# A Minibinder on the Surface of Hymenobacter RimI

The surface covered by the binder was a patch of helices, strand and loops on the ribosomal protein S18 acetylase RimI from Hymenobacter, where hydrophobic side chains lay among polar and acidic ones. The binder, a helical protein of 80 residues, faced it with its first and third helices. All complexes described here were modeled, and the binding outcomes were predicted from them rather than measured.

Target sequence: MFMTIRALQPHEVLQHMTSLAGLLQDSVANGSSVGFLPPVVPAVAYAFWQDVAAAMQNGHRVLLVAETDGIVLGTVQLDLVMKPNAPHRAEVMKLLVHSQARRRGIGRRLMYVIEEQARQHQRTTLVLDTRKGDPSERLYQSLGYTVAGSIPAYVYSANGSLDATVIYYKLLQ

Starting binder: SKAERQLAAIMRFIDDTIFSNLSPAKKVKGLQLAKKKLEKLAKEKGLSPIVKEALRNAIQAIDIFMALFRKQDREERRRQ

Modelled complex:
Amino acid sequence: MFMTIRALQPHEVLQHMTSLAGLLQDSVANGSSVGFLPPVVPAVAYAFWQDVAAAMQNGHRVLLVAETDGIVLGTVQLDLVMKPNAPHRAEVMKLLVHSQARRRGIGRRLMYVIEEQARQHQRTTLVLDTRKGDPSERLYQSLGYTVAGSIPAYVYSANGSLDATVIYYKLLQ
Amino acid sequence: SKAERQLAAIMRFIDDTIFSNLSPAKKVKGLQLAKKKLEKLAKEKGLSPIVKEALRNAIQAIDIFMALFRKQDREERRRQ
């Protein structure tokens, strides 16, 4: 299976909307903590991606997709901090990998490319957070991210539990 | 795979239709055509779980948007 990873232009989000919406729906239905509780209906998923496209159009957001034969299997975003005293900082967010495409290294490859994008945008301080105990913690640690701390009672999960987030950072060379 | 490329092409057509400048009536007609193509593809044997899920999601999106565009079409016809 040949997979490509590339940054989308804002108009391409609308051209991939059905696939992107499906990826969000799959991720949330399979337990990912990405700002939604299941079920995510199509209208909600479409609105989310339209907001992402708007942020990309404004120059504040990079969206990477991992795709094969035109089907999106994974995505990750970089939010470019626009504060005058933090032009070097960006946030990595919404790392999604389709539940049926996990264990193929897609998440790792997306992270390598988003770090490349961060360097291209002069962003050397990366920050992200993820729900405490999620498999993504192991991925970020393996990529050299350092725990900055945790915040208890940060999000509800689908099972009703109130869960902590863990904040990670990485200083790129 | 061939099925993945076929599905991707149909999904692109759905998205192009939804976000086009076509009239609501033409959007409904286009989405009806796309739904027929998805149902035909869904009958193929050996589809991967990813393709099967994407087919279900695409059909769900079509049904929702057709209802929206049918409502818009009724409203547009009333103004004419």

Each design made one edit to the template, meaning the best design up to that point, and was compared with it. The starting binder was the first template.

## The first helix, along target Thr18 and Asp69

The first design had glutamine in place of binder Asp15. The aspartate had rested against target Gln15, Met17 and Thr18, hydrogen bonding to the backbone of the latter two and to the Thr18 side chain. The result was a large loss of predicted affinity. No reliable bound arrangement emerged, so the new contacts were unknown. A short carboxylate is well suited to accepting hydrogen bonds from backbone amides, and the longer, neutral glutamine probably could not reproduce that geometry.

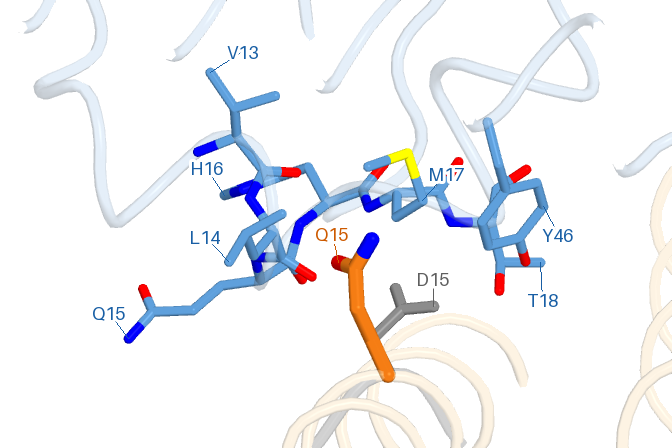
Glutamine (orange) in place of binder Asp15 (gray), laid onto the template's pose, with target residues Val13 to Thr18 and Tyr46 in blue. Only one of the repeated predictions is pictured each time, with dashes for its possible hydrogen bonds; some don't hold up in repeat predictions, and the text doesn't count them.

Glycine was tried in place of binder Arg5, which had lain against target Asp69 and formed a salt bridge with it. Relative to the template, this made the predicted interaction weaker. Glycine scarcely reached Asp69, and binder Asp15 lost contact with target Gln15. Lost packing, lost charge pairing and glycine's tendency to loosen a helix were all possible causes, which this design alone could not separate.

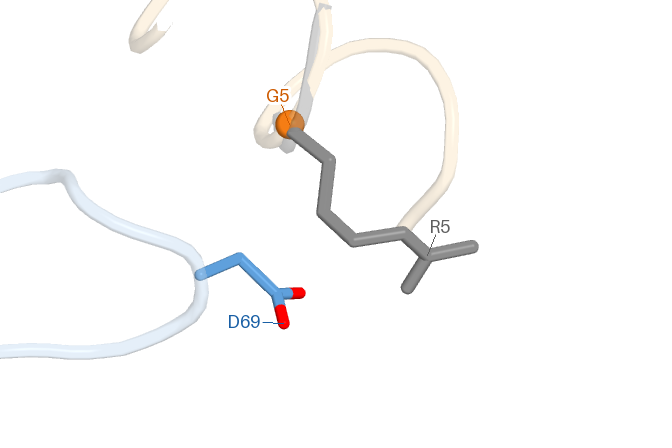
Glycine in place of binder Arg5, beside target Asp69.

Another design put tyrosine in place of binder Met11, which had touched target Thr18. With this edit, engagement with the target was expected to be severely impaired. The binder could not be placed with confidence. A rigid aromatic ring may have been too bulky for a space occupied by a slender, flexible chain.

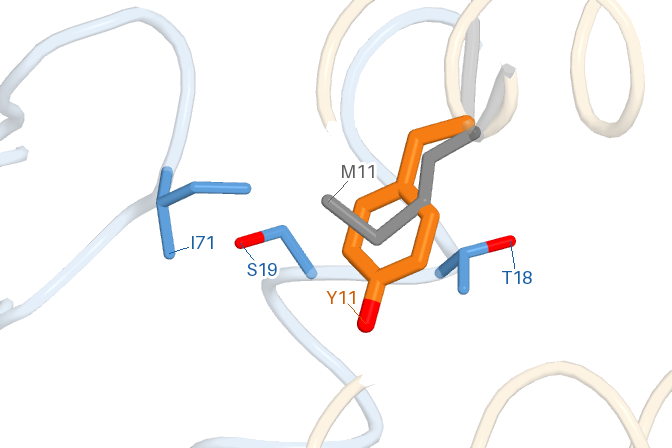
Tyrosine in place of binder Met11, with target Thr18, Ser19 and Ile71.

Leucine went in place of binder Glu4, which had touched target Ile71 while holding its negative charge near that of target Asp69. Incorporating it reduced predicted affinity. Leucine met both Asp69 and Ile71, binder Ala8 and Met11 gained contact with Ile71, and Met11 also reached target Ser19. The contacts did not explain the loss, since packing had increased and a repulsion had gone.

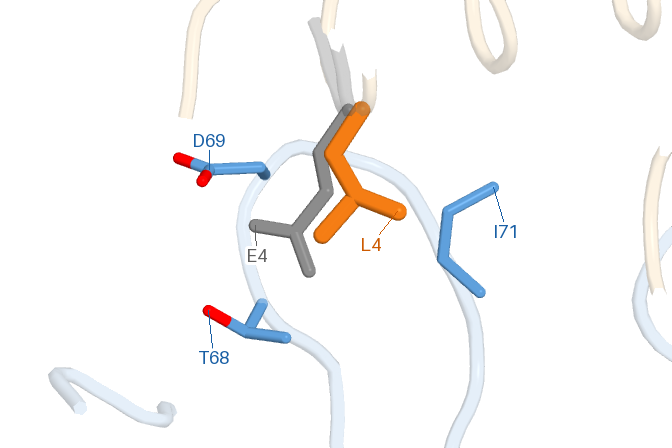
Leucine in place of binder Glu4, with target Thr68, Asp69 and Ile71.

Arginine was then set in place of binder Ile14, which had only grazed target Thr18. In this design, modeled binding was far weaker than in the template. No dependable pose was found. Because isoleucine had offered so little direct contact, the cause may have been disturbed packing within the binder, or a long, charged chain intruding on the interface.

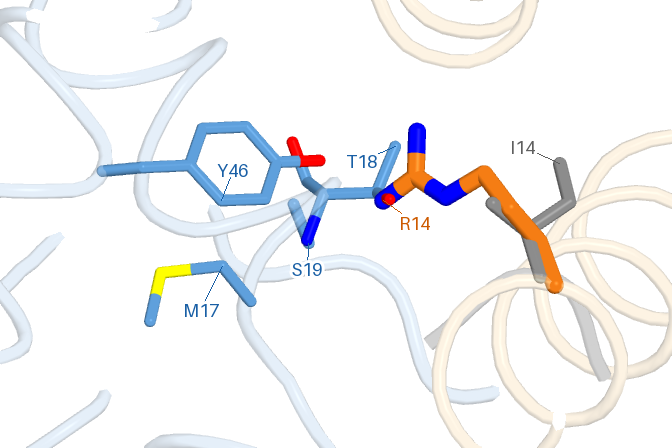
Arginine in place of binder Ile14, laid onto the template's pose, with target Met17, Thr18, Ser19 and Tyr46.

## The third helix, opposite target Asp26 and His98

The next edit was serine in place of binder Glu53. The glutamate had hydrogen bonded to target His98 while pressing against target Asp26, another acid. Introduced into the template, serine produced a gain in predicted binding. It made only glancing contact with Asp26 and His98, but elsewhere binder Met11 met target Ser19, binder Ile18 met target Tyr46, and binder Asn57 met target Gly22. A small, neutral side chain probably relieved the repulsion and let both helices settle closer. This design became the template.

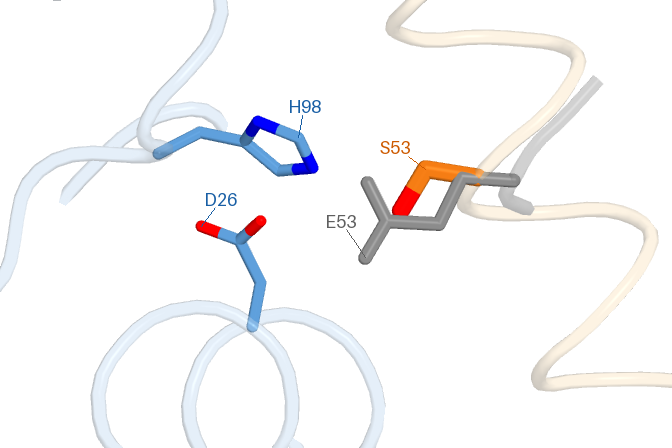
Serine in place of binder Glu53, with target Asp26 and His98.

## Both helices, around target Thr18 and Ser19

With Ser53 retained, threonine was tried in place of binder Met11, which now lay against target Thr18 and Ser19. The edit led to a loss of predicted affinity. Threonine kept the Thr18 contact but not the one with Ser19, presumably because its short, branched side chain lacked methionine's reach.

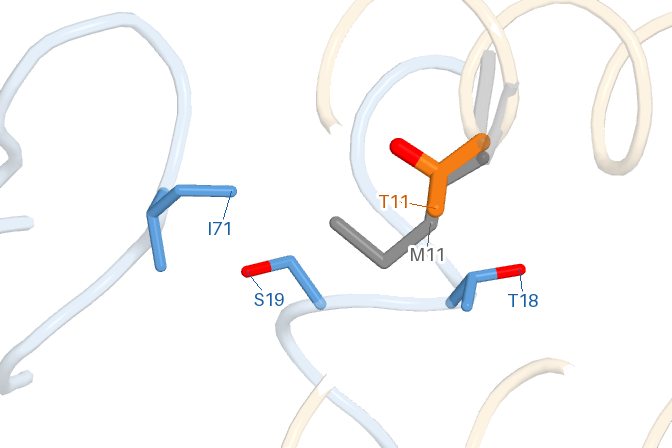
Threonine in place of binder Met11, with target Thr18, Ser19 and Ile71.

On the third helix, histidine went in place of binder Ala58, whose methyl group had just brushed target Thr18. Compared with the template, the computed interaction became much weaker. The model gave no trustworthy placement of the binder. The slight contact made by alanine may have marked a narrow gap with no room for a ring.

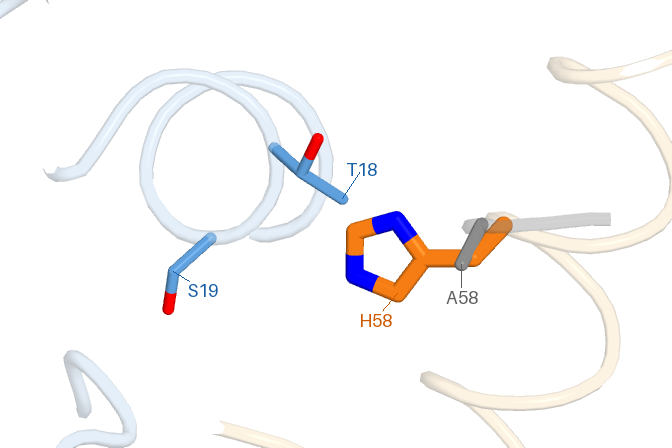
Histidine in place of binder Ala58, laid onto the template's pose, with target Thr18 and Ser19.

## The target's strand and nearby loops

Histidine was also tried in place of binder Ile50, which had nestled against target Leu73 and Gln100. A binder carrying this edit was predicted to engage the target far less well. Its bound position was left uncertain. An aliphatic side chain is a natural partner for leucine, and the flat, polar imidazole probably matched this patch in neither shape nor character.

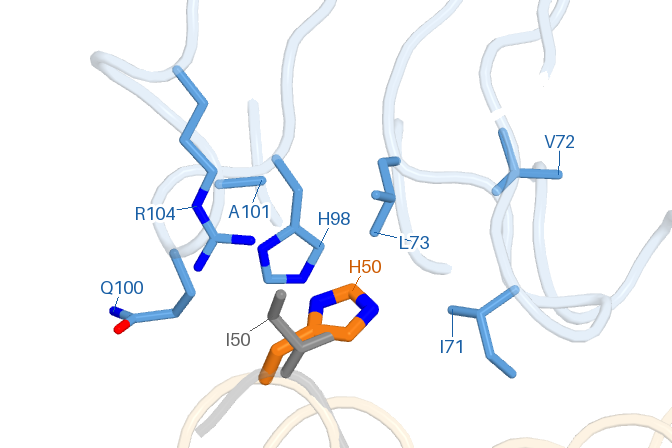
Histidine in place of binder Ile50, laid onto the template's pose, with target residues including Leu73, His98, Gln100 and Ala101.

Alanine was put in place of binder Glu4, which in this template touched target Ile71 and the like-charged Asp69. Incorporating it boosted predicted affinity. Alanine still touched Asp69, although neither it nor binder Leu7 retained contact with Ile71. Relief of repulsion was a likely contribution, but leucine had also removed the charge and had fared worse on the earlier template, so small size seemed to matter as well. The design with Ala4 and Ser53 became the template.

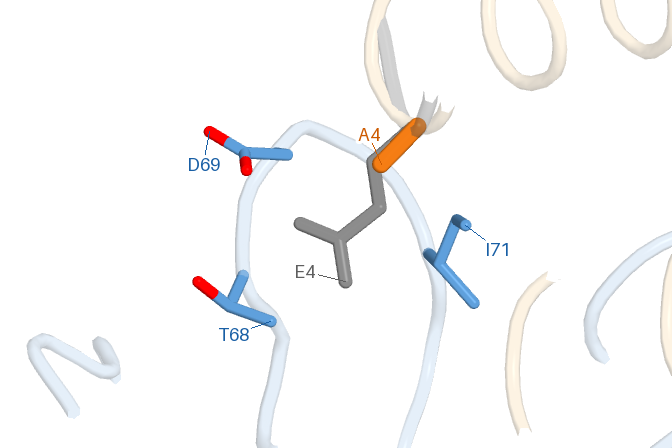
Alanine in place of binder Glu4, with target Thr68, Asp69 and Ile71.

## The first helix, opposite target Ser19 and Asp69

Lysine was tested in place of binder Met11, which still spanned target Thr18 and Ser19. In the lysine design, predicted binding was far weaker than in the template. No convincing complex was obtained. Lysine is long and unbranched like methionine, which pointed to its charge as the difficulty, since an ammonium group is costly to withdraw from water.

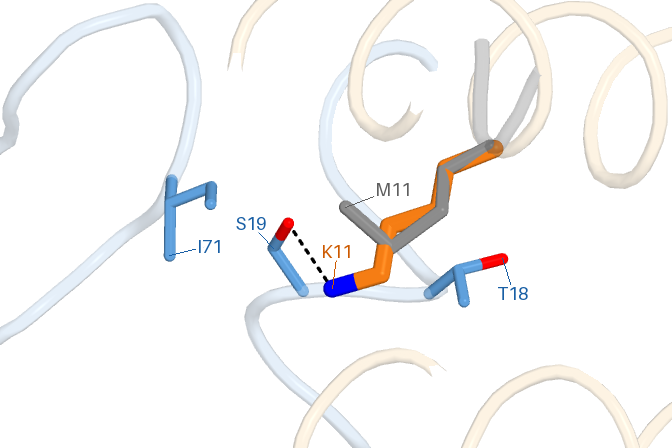
Lysine in place of binder Met11, with target Thr18, Ser19 and Ile71.

Proline went in place of binder Arg5, the packing and salt-bridge partner of target Asp69. Introduced into the template, it produced essentially no net change in computed binding, and arginine was kept. Proline stayed against Asp69, though the salt bridge disappeared, as did the backbone hydrogen bond from binder Ser1 to that residue. Set beside the glycine result, this suggested that packing or backbone stiffness mattered more here than charge pairing. Proline is also more easily tolerated near the start of a helix than in its middle.

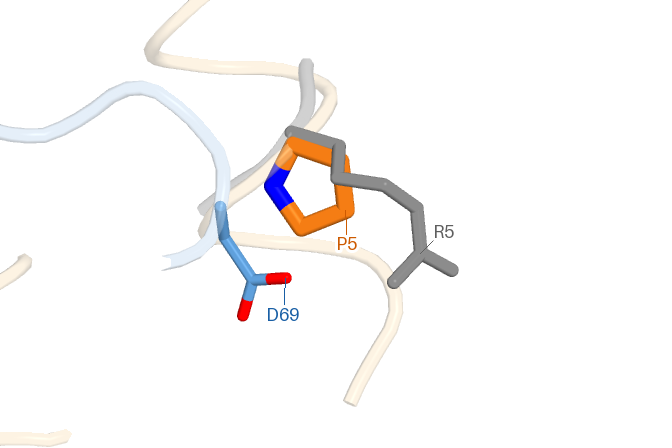
Proline in place of binder Arg5, beside target Asp69.

Isoleucine was then tried in place of binder Met11, the neighbor of target Thr18 and Ser19. This gave a drop in predicted affinity. Isoleucine touched only Thr18. Binder Asp15 gained contact with target Gln15, but binder Ile18 and Ala61 parted from target Tyr46 and Pro42, respectively, and binder Asn57 lost its hydrogen bond to the backbone of target Gly22. Hydrophobicity alone was apparently not enough: like threonine, isoleucine branches near the backbone and fell short of Ser19.

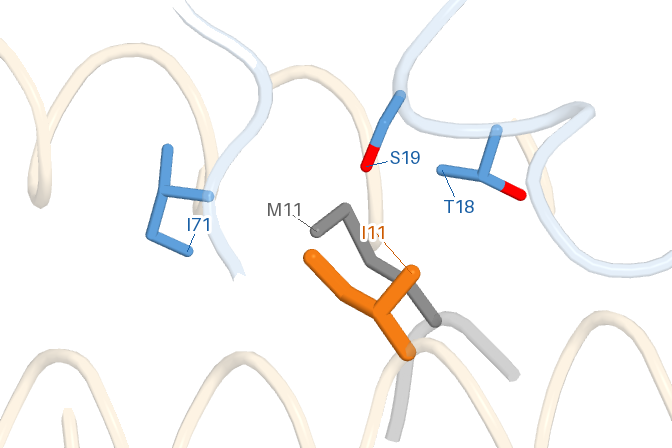
Isoleucine in place of binder Met11, with target Thr18, Ser19 and Ile71.

## The middle of the third helix and the helix behind it

The next design had phenylalanine in place of binder Ala54, which had made no steady contact with the target. Relative to the template, the edit made the predicted interaction stronger. The ring lay against target Ser19, Gly22, Leu23, Ile71 and His98, while binder Leu7, Asn57 and Ala61 gained contact with target Ile71, Gln25 and Tyr46, respectively. Phenylalanine appeared to fill a hollow between helix, strand and loop, left open partly because Gly22 has no side chain. Phe54 joined Ala4 and Ser53 in the template.

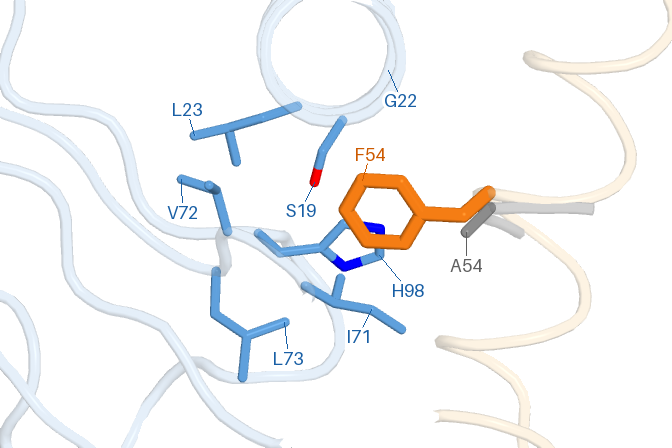
Phenylalanine in place of binder Ala54, with target residues including Ser19, Gly22, Leu23, Ile71 and His98.

On the second helix, alanine went in place of binder Leu38, which likewise had no lasting contact with the target. With this edit, engagement was expected to be roughly preserved, and the template stayed as it was. Alanine also remained clear of the target, although binder Met11 gained contact with target Ile71. The position probably lay too far from the interface to matter much.

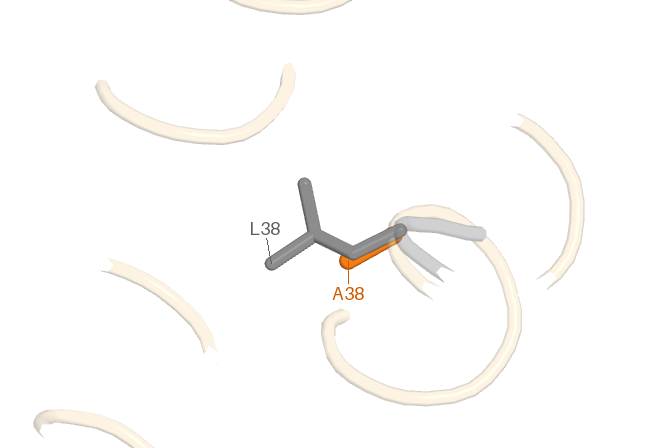
Alanine in place of binder Leu38, with no target residue close enough to be drawn.

Tryptophan was set in place of binder Ala58, still in marginal contact with target Thr18. Incorporating it sharply reduced predicted affinity. The indole lay against target Thr18 and Tyr46 and hydrogen bonded to the Thr18 backbone. Binder Asp15 and Asn57 gained hydrogen bonds to target Tyr46 and Gln25, respectively, and binder Phe65 reached target Pro42. However, binder Phe54 lost target Leu23, and Asn57 lost both its packing and its hydrogen bond with target Gly22. In keeping with the histidine result, a ring here seemed to wedge the surfaces apart, at a cost the new contacts could not repay.

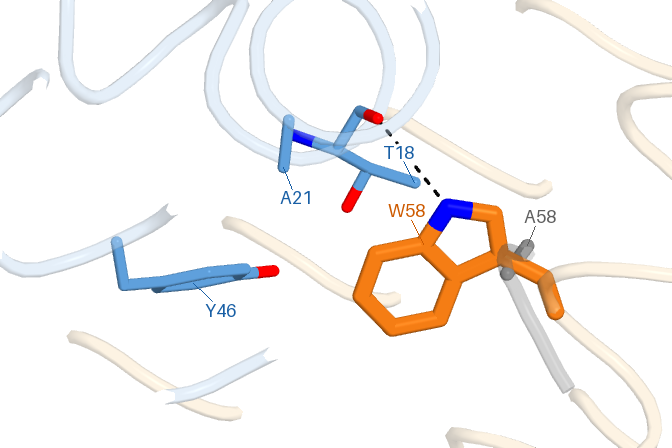
Tryptophan in place of binder Ala58, with target Thr18, Ala21 and Tyr46.

## The target's loop at Gly70

Isoleucine went in place of binder Ala8, which had sat against target Gly70. Introduced into the template, it produced a loss in modeled binding. Isoleucine touched target Ile71 as well as Gly70, but binder Ala4 and Arg5 both came away from target Asp69, and the salt bridge broke. The larger side chain probably lifted the start of the helix off the loop.

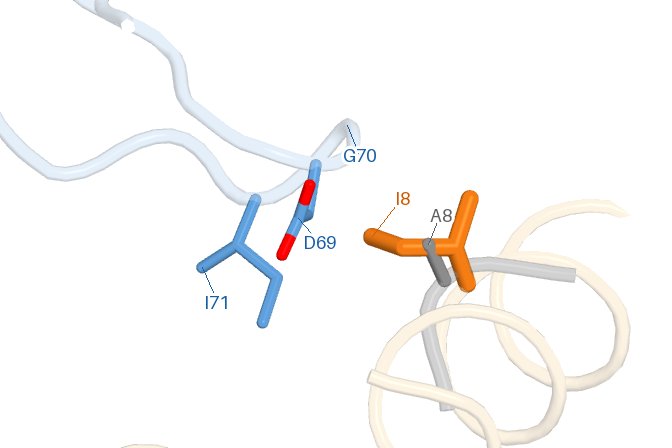
Isoleucine in place of binder Ala8, with target Asp69, Gly70 and Ile71.

## The interface as a whole

The best design carried alanine in place of Glu4, serine in place of Glu53 and phenylalanine in place of Ala54. Its predicted binding was far better than that of the starting binder, and its interface was modeled with confidence.

Final binder: SKAARQLAAIMRFIDDTIFSNLSPAKKVKGLQLAKKKLEKLAKEKGLSPIVKSFLRNAIQAIDIFMALFRKQDREERRRQ

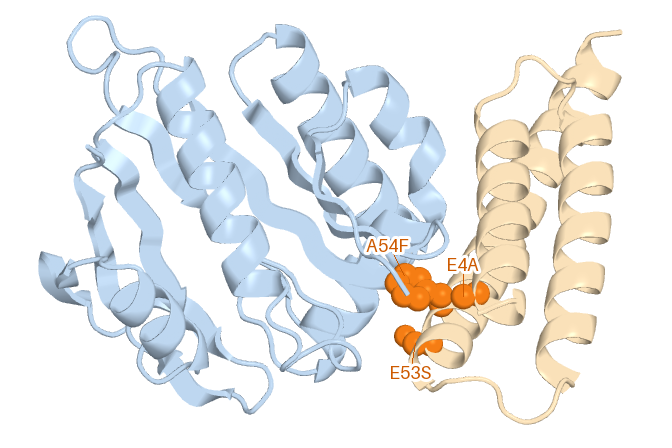
The whole final complex, with the target in pale blue, the binder in pale orange and the side chains that differ from the start as orange spheres.

On the binder's first helix, the predictions favored aspartate at position 15 to bond with the backbone of target Met17 and Thr18, and a long, unbranched, uncharged methionine at 11 to span target Thr18 and Ser19. On the third helix, they favored aliphatic isoleucine at 50 against target Leu73, and phenylalanine at 54 over target Gly22. Binder Ile18, Phe19, Ala61, Ile64 and Phe65 covered the patch around target Pro42 and Tyr46, although no edit tested them.

Elsewhere the predictions favored small, neutral side chains: alanine at binder positions 4, 8 and 58, and serine at 53, which hydrogen bonded to target His98 in the final complex. Position 5 accepted arginine or proline, both of which stayed against target Asp69. The features to avoid in the binder were acids facing target Asp26 or Asp69, glycine at 5, positive charge at 11 or 14, branching or a ring at 11, a polar ring at 50, and bulk at 4, 8 or 58, even when that bulk added contacts.